# Redesigning a nanobody against an ArsC family protein

The target is an ArsC family protein from the Terrabacteria group, possibly one domain of a longer chain.

Target sequence: MRILIGLKRCSTCKNVEKILKDKNLVYEYREIDKHRPTKDELSAWAKNYGVPLSKLFNTSGVIYREQHLAERRKSMSEDEQIELLAGNGMLVKRPILLSDEPGEPSILVGRDISKKIDAANAVSTAKN

Starting nanobody, numbered straight along the chain: QVQLQESGGGLVQSGGSLRLSCAASRNISSLFSIGWYRQAPGNQRELVASIIAGVTIHYVDSVKGRFTISRDIAENTVYLQMNSLNPEDTAVYYCKGNLRRGGVPYIYWGKGTQVTVSS

Every structure and every binding outcome here is computed; nothing has been measured.

## p.Leu31Ile with p.Ala53Lys

Q: In the starting nanobody, which is the first working design, Leu31 (CDR1) lightly meets the target's Tyr49. Ala53 (CDR2) sits loosely among Ala44, Trp45, Tyr49 and Ile107. Would changing both hurt the grip on the target?

A: Yes, binding is predicted to weaken, so the working design stays as it is. The model gives no reliable placement for the variant, so its new contacts are unknown. Lysine is much larger than alanine, which may crowd this spot.

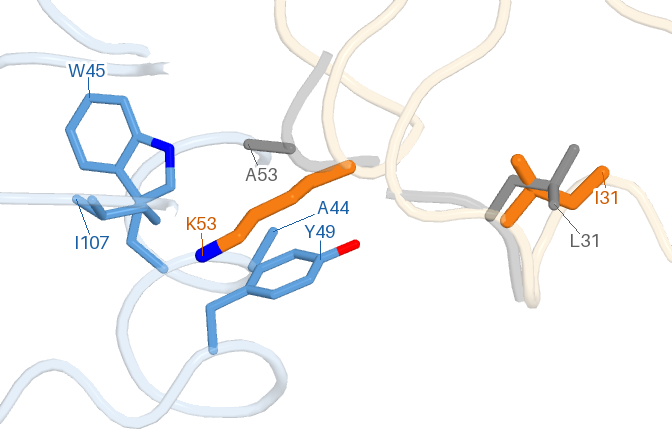
Close-up of p.Leu31Ile and p.Ala53Lys near target residues Ala44, Trp45, Tyr49 and Ile107, with old side chains gray, new ones orange and the target blue. In every panel, a dashed line is a polar contact in that particular model; some don't hold up in repeat predictions, and the text doesn't count them.

## p.Ser33Pro with p.Thr56Asp

Q: Ser33 (CDR1) hydrogen-bonds to the target's Asp100. Thr56 (CDR2) hydrogen-bonds to Glu41 and also touches Leu98. Which is predicted to bind more tightly, the double variant or the working design?

A: The working design, by a large predicted margin, and it is kept. The variant's pose can't be trusted in detail. Still, proline has no side-chain group to hydrogen-bond with Asp100, and aspartate would put a negative charge near Glu41, so both changes look unfavorable.

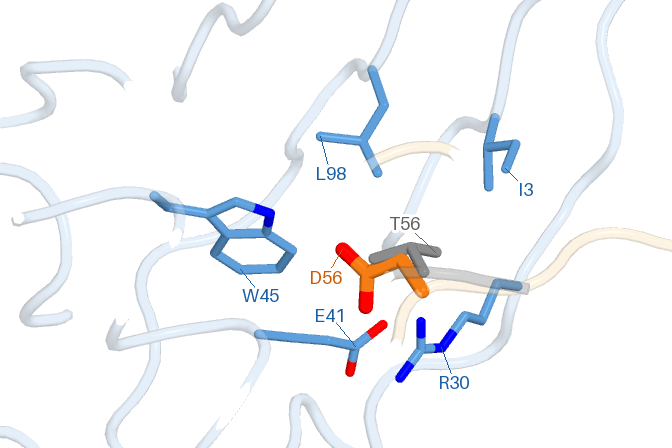
Close-up of p.Thr56Asp, drawn on the working design's pose, near target residues Ile3, Arg30, Glu41, Trp45 and Leu98.

## p.Ile52Arg with p.Arg100Met

Q: Ile52 (CDR2) nestles against the target's Met1, Leu98, Ser99 and Asp100. Arg100 (CDR3) hydrogen-bonds to the backbone of Ser99, Glu101 and Glu104, and to Ser106. If the budget covers only variants that improve binding, does this pair qualify?

A: It doesn't; predicted binding drops sharply, and the working design is unchanged. No dependable pose shows what replaces the old contacts. Methionine lacks arginine's positive charge, a likely loss beside the acidic Asp100, Glu101 and Glu104.

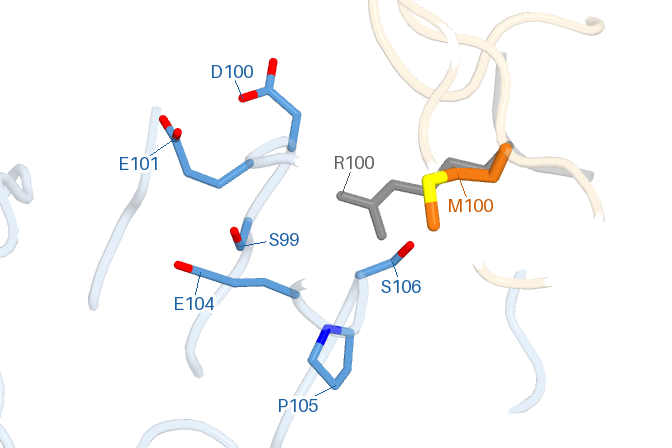
Close-up of p.Arg100Met, drawn on the working design's pose, near target residues Ser99, Asp100, Glu101, Glu104, Pro105 and Ser106.

## p.Ile52Ala with p.Gly54Arg

Q: Ile52 fills the same spot by Met1, Leu98, Ser99 and Asp100, while Gly54 (CDR2) only grazes the target's Tyr49. With both replaced, is binding tightened or loosened?

A: Loosened, according to the prediction, and the working design carries on. The variant's placement is uncertain. Alanine is smaller than isoleucine and probably fills less of the space by Met1 and Leu98.

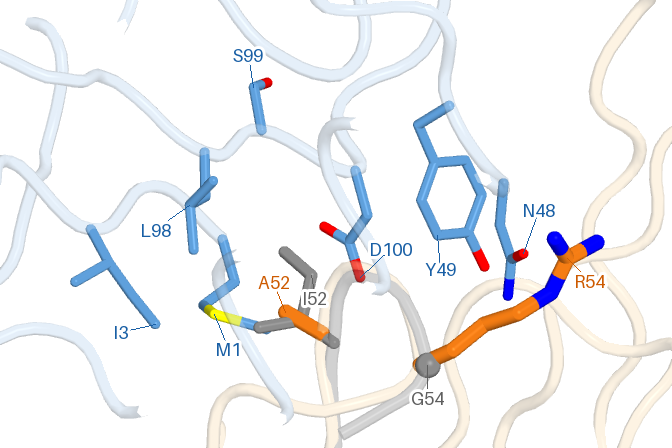
Close-up of p.Ile52Ala and p.Gly54Arg, drawn on the working design's pose, near target residues Met1, Ile3, Asn48, Tyr49, Leu98, Ser99 and Asp100.

## p.Ser33Leu with p.Ala53Leu

Q: Ser33 hydrogen-bonds to the target's Asp100, and Ala53 lies loosely by Ala44, Trp45, Tyr49 and Ile107. What does putting leucine at both positions do to affinity?

A: It lowers it greatly, by prediction, so neither mutation is kept. The model settles on no clear arrangement. Leucine can't replace serine's side-chain hydrogen bond to Asp100, which plausibly contributes to the loss.

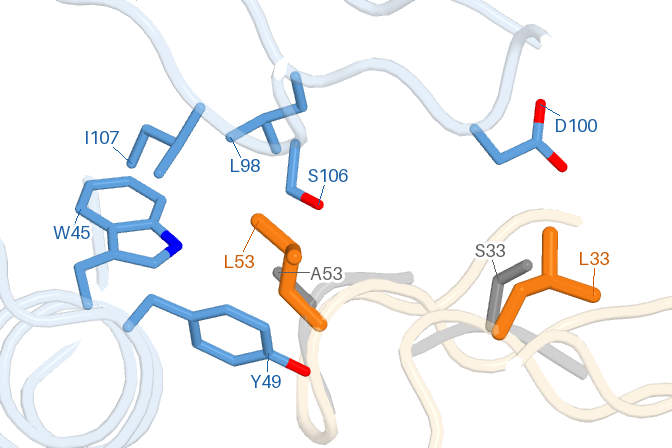
Close-up of p.Ser33Leu and p.Ala53Leu near target residues Trp45, Tyr49, Leu98, Asp100, Ser106 and Ile107.

## p.Ile52Val with p.Arg100Gln

Q: This step trims Ile52, which lies against Met1, Leu98, Ser99 and Asp100, and neutralizes Arg100, which hydrogen-bonds to the backbone of Ser99, Glu101 and Glu104 and to Ser106. Would the pair hurt the binder's grip?

A: Yes, the predicted binding is weaker, and the working design holds its place. The new contacts can't be read with confidence. Glutamine is polar but uncharged, so the likely cost is arginine's attraction to the acidic loop.

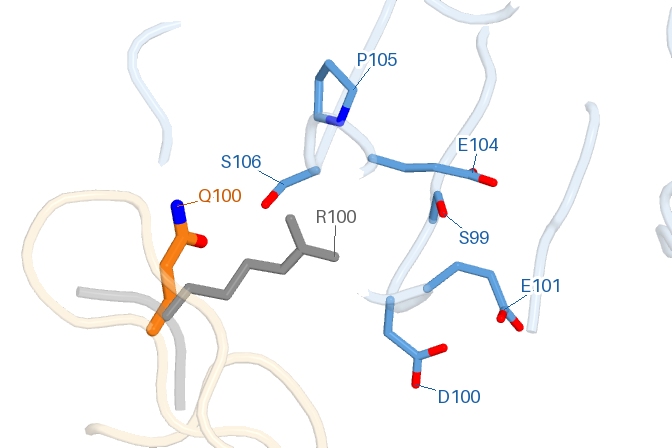
Close-up of p.Arg100Gln, drawn on the working design's pose, near target residues Ser99, Asp100, Glu101, Glu104, Pro105 and Ser106.

## p.Ile52Phe with p.Thr56His

Q: Ile52 contacts Met1, Leu98, Ser99 and Asp100; Thr56 hydrogen-bonds to Glu41 and touches Leu98. Compare the double variant with the working design: which is predicted to bind more tightly?

A: The working design, clearly and by a wide margin, so it remains. The variant has no pose firm enough to interpret. Both new side chains are bulkier than the old ones, and crowding is a reasonable suspicion.

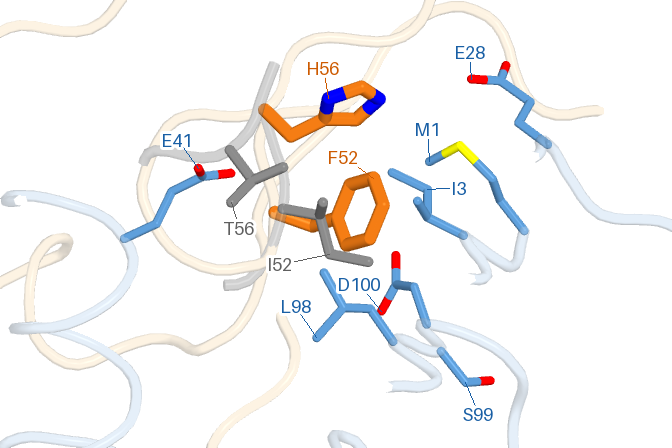
Close-up of p.Ile52Phe and p.Thr56His near target residues Met1, Ile3, Glu28, Glu41, Leu98, Ser99 and Asp100.

## p.Phe32Trp with p.Ser33Ile

Q: Phe32 (CDR1) lies against the target's Tyr49, Ser99, Asp100 and Ser106, next to Ser33 with its hydrogen bond to Asp100. Does this pair qualify for a budget reserved for better binders?

A: It doesn't; binding is predicted to fall a long way, and both original residues stay. The modelled contacts are too unsure to use. Isoleucine has no polar side-chain group for Asp100, a probable part of the problem.

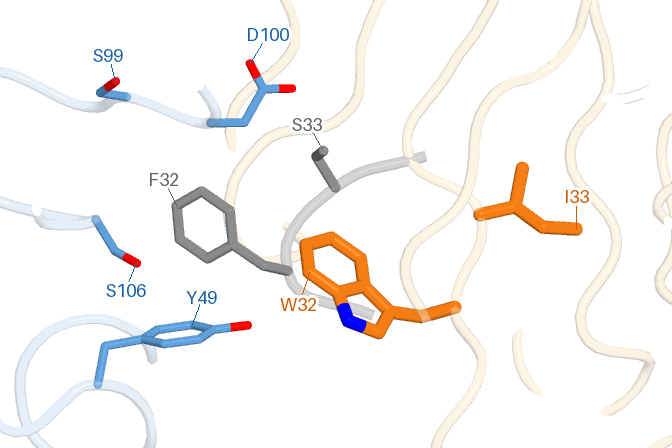
Close-up of p.Phe32Trp and p.Ser33Ile, drawn on the working design's pose, near target residues Tyr49, Ser99, Asp100 and Ser106.

## p.Ser29Tyr with p.Pro105Glu

Q: Ser29 (CDR1) has no steady contact with the target, and Pro105 (CDR3) rests against the target's Pro102. With both changed, is binding tightened or loosened?

A: Tightened, by prediction, and both mutations join the working design. Glu105 still meets Pro102 and adds a hydrogen bond to the backbone of Gly103, while Arg100 loses its contact with Ser106. Tyr29 makes no steady contact here. The polar gain at Glu105 may help, but the pair was not separated.

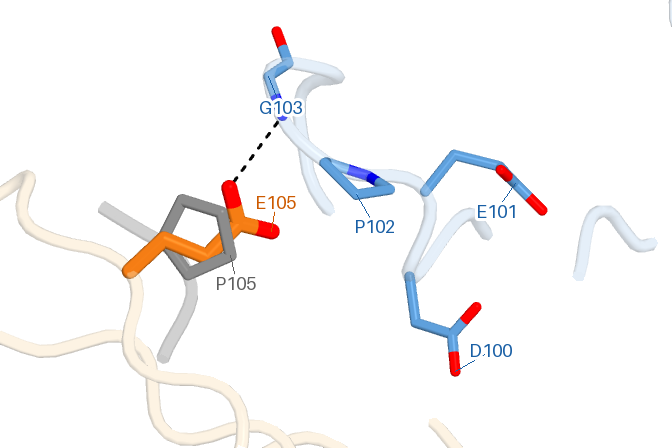
Close-up of p.Pro105Glu near target residues Asp100, Glu101, Pro102 and Gly103.

## p.Phe32Arg with p.His58Pro

Q: Phe32 touches Tyr49, Ser99, Asp100 and Ser106, and His58 (CDR2) touches the target's Met1 and Glu28. What does this pair do to affinity?

A: It raises it greatly, by prediction, and both mutations are carried forward. Arg32 hydrogen-bonds to the backbone of Ser99, Glu101 and Glu104 and to Ser106; Pro58 keeps only Glu28. The pose shifts, bringing Tyr29 against Ala44 and Asn48, with its backbone hydrogen-bonding to Tyr49. Contacts from Leu47 to Met1, Val55 to Asp40 and Thr56 to Glu41 disappear. Arginine's positive charge probably suits this acidic loop.

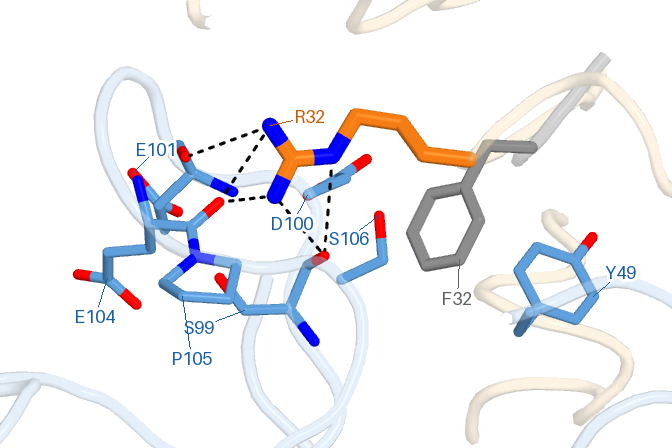
Close-up of p.Phe32Arg near target residues Tyr49, Ser99, Asp100, Glu101, Glu104, Pro105 and Ser106.

## p.Tyr29Arg with p.Glu105Asp

Q: Tyr29 now touches Ala44, Asn48 and Tyr49, and its backbone hydrogen-bonds to Tyr49. Glu105 rests against Pro102. Would changing both hurt the grip?

A: Yes, a large predicted loss, so Tyr29 and Glu105 stay. Arg29 keeps only Asn48, Asp105 lightly meets Glu101, Pro102 and Gly103, and Ile52 loses Leu98. Losing the aromatic ring beside Ala44 and Tyr49 may matter.

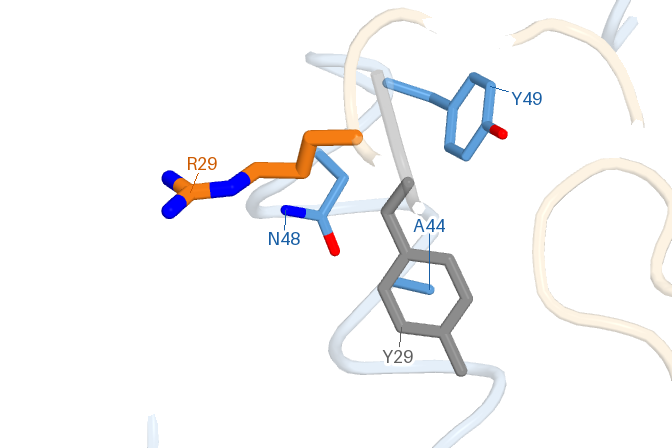
Close-up of p.Tyr29Arg near target residues Ala44, Asn48 and Tyr49.

## p.Gly54Asn with p.Arg100Thr

Q: Gly54 grazes Glu41 and Tyr49. In the shifted pose, Arg100 has only light contact with Gly103, Glu104 and Pro105. Which is predicted to bind more tightly, this variant or the working design?

A: The working design, by a large margin, and it goes on unchanged. Asn54 gains a hydrogen bond to the backbone of Asp40 and touches Ala44, but Thr100 has no steady contact. The hydrogen bonds from Tyr29's backbone to Tyr49 and from Asn98 to the backbone of Asp100 also vanish. Removing arginine's positive charge near Glu104 is a likely cost.

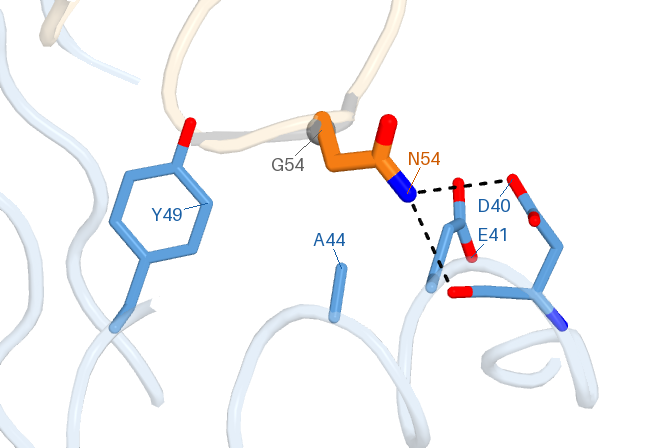
Close-up of p.Gly54Asn near target residues Asp40, Glu41, Ala44 and Tyr49.

## p.Ile57Thr with p.Asn98Asp

Q: Ile57 (CDR2) touches the target's Met1 and Ile3, and Asn98 (CDR3) hydrogen-bonds to the backbone of Asp100. Does this pair qualify as an improvement?

A: It qualifies; binding is predicted to improve, and both mutations enter the working design. Thr57 keeps Met1 and Ile3, but Asp98 sits near the like-charged Asp100. Arg32 gains the backbone of Asp100 while losing its hydrogen bonds to Ser99 and Ser106, and Val55 leaves Ile3. These contacts don't explain the gain.

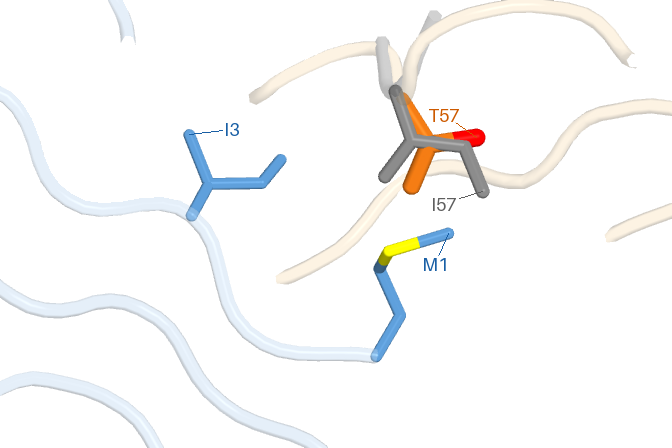
Close-up of p.Ile57Thr near target residues Met1 and Ile3.

## p.Leu31Ile with p.Arg32Gln

Q: Leu31's backbone hydrogen-bonds to Tyr49. Arg32 hydrogen-bonds to the backbone of Asp100, Glu101 and Glu104, and touches Asp100 and Ser106. Does changing both tighten or loosen binding?

A: Loosen it, heavily, by prediction; the working design keeps Leu31 and Arg32. Ile31 retains the backbone bond, and Gln32 still reaches the backbone of Ser99 and Glu104. Arg71 picks up Tyr49, but Tyr29 loses Ala44, Asn48 and its backbone bond to Tyr49. Glutamine's missing positive charge is a likely factor.

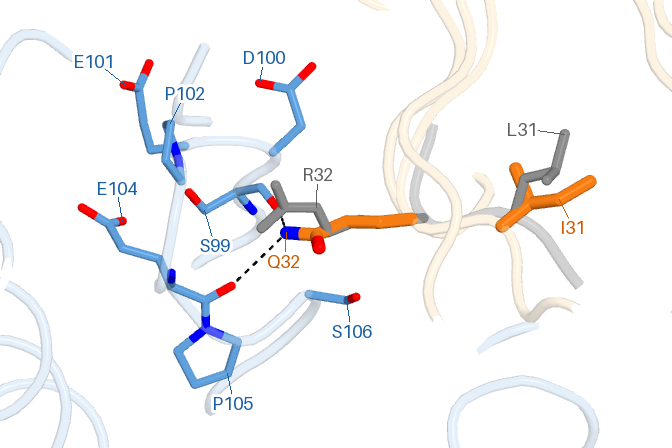
Close-up of p.Leu31Ile and p.Arg32Gln near target residues Ser99, Asp100, Glu101, Pro102, Glu104, Pro105 and Ser106.

## p.Thr56Ser with p.Asp98Thr

Q: Thr56 now only brushes Ile3, and Asp98 lies near the like-charged Asp100. What does this pair do to affinity?

A: It lowers it, by prediction, so Thr56 and Asp98 remain. Ser56 still brushes Ile3 and Thr98 lightly meets Asp100. Arg32 trades the backbone of Asp100 for that of Ser99 and leaves Ser106, while Val55 gains Ile3 and Arg100 gains Gly103. The contacts give no clear reason, since a like-charge clash has been removed.

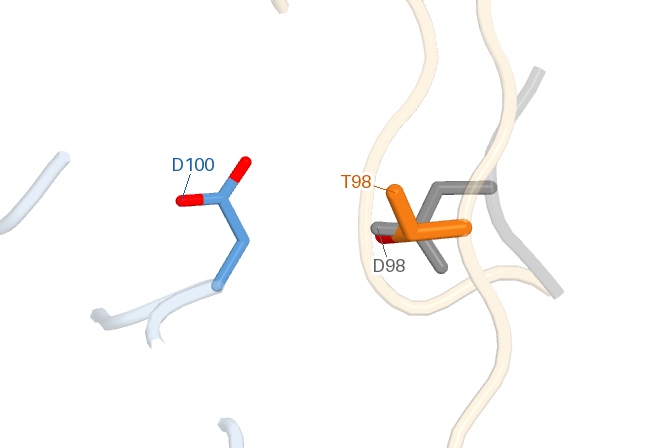
Close-up of p.Asp98Thr near target residue Asp100.

## p.Arg32Ile with p.Ser33Gly

Q: Arg32 holds the backbone of Asp100, Glu101 and Glu104, and Ser33 hydrogen-bonds to Asp100. Would replacing both hurt the grip?

A: Yes, a large predicted loss, and both residues stay. Ile32 touches only Ser106, and Gly33 has no steady contact. Arg100 gains hydrogen bonds to the backbone of Glu101 and to Ser106, and Val55 gains Ile3. Tyr29 loses its contact with Tyr49, Ile52 loses Leu98, and Glu105 loses its bond to Gly103. Neither new side chain can hydrogen-bond, a likely handicap on this polar loop.

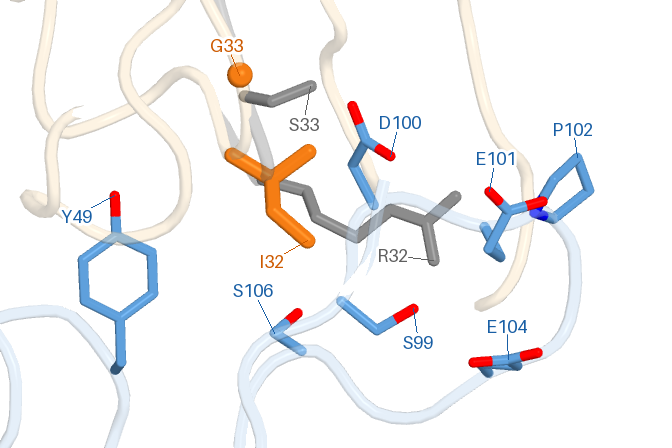
Close-up of p.Arg32Ile and p.Ser33Gly near target residues Tyr49, Ser99, Asp100, Glu101, Pro102, Glu104 and Ser106.

## The final design

The best design is the one reached with p.Ile57Thr and p.Asn98Asp. It also carries p.Ser29Tyr, p.Phe32Arg, p.His58Pro and p.Pro105Glu, and is predicted to bind far better than the starting nanobody, with a confidently modelled interface.

Final sequence: QVQLQESGGGLVQSGGSLRLSCAASRNIYSLRSIGWYRQAPGNQRELVASIIAGVTTPYVDSVKGRFTISRDIAENTVYLQMNSLNPEDTAVYYCKGDLRRGGVEYIYWGKGTQVTVSS

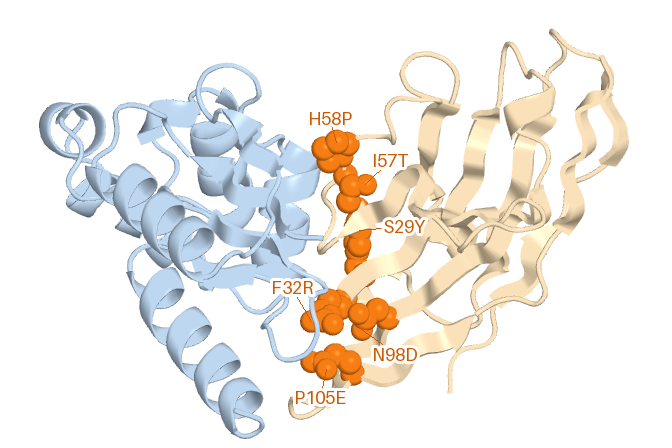
The whole final complex, with the target pale blue, the binder pale orange and the side chains that differ from the start shown as orange spheres.

## What this target wants from a binder

The predictions favor a binder that meets the target's acidic loop, Asp100 to Glu104, with positive and hydrogen-bonding side chains. Position 32 favors arginine: tryptophan, glutamine and isoleucine all appear in losing pairs. Position 100 also favors arginine over methionine, glutamine or threonine. Position 33 favors serine, small and able to hydrogen-bond to Asp100; proline, leucine, isoleucine and glycine all come with large predicted losses.

Beside this loop, position 52 favors isoleucine against Met1 and Leu98, since charged, smaller and bulkier replacements all accompany weaker predicted binding. Tyrosine at 29 suits the patch formed by Ala44, Asn48 and Tyr49, and glutamate at 105 suits Pro102 and Gly103. Larger residues at 53 and 54, and any tested change at Thr56, are best avoided.

Some doubt remains throughout, because every step changed two residues and none was tested alone. Proline at 58, threonine at 57 and aspartate at 98 belong to winning pairs, but their own shares are unknown, and aspartate so close to Asp100 remains unexplained.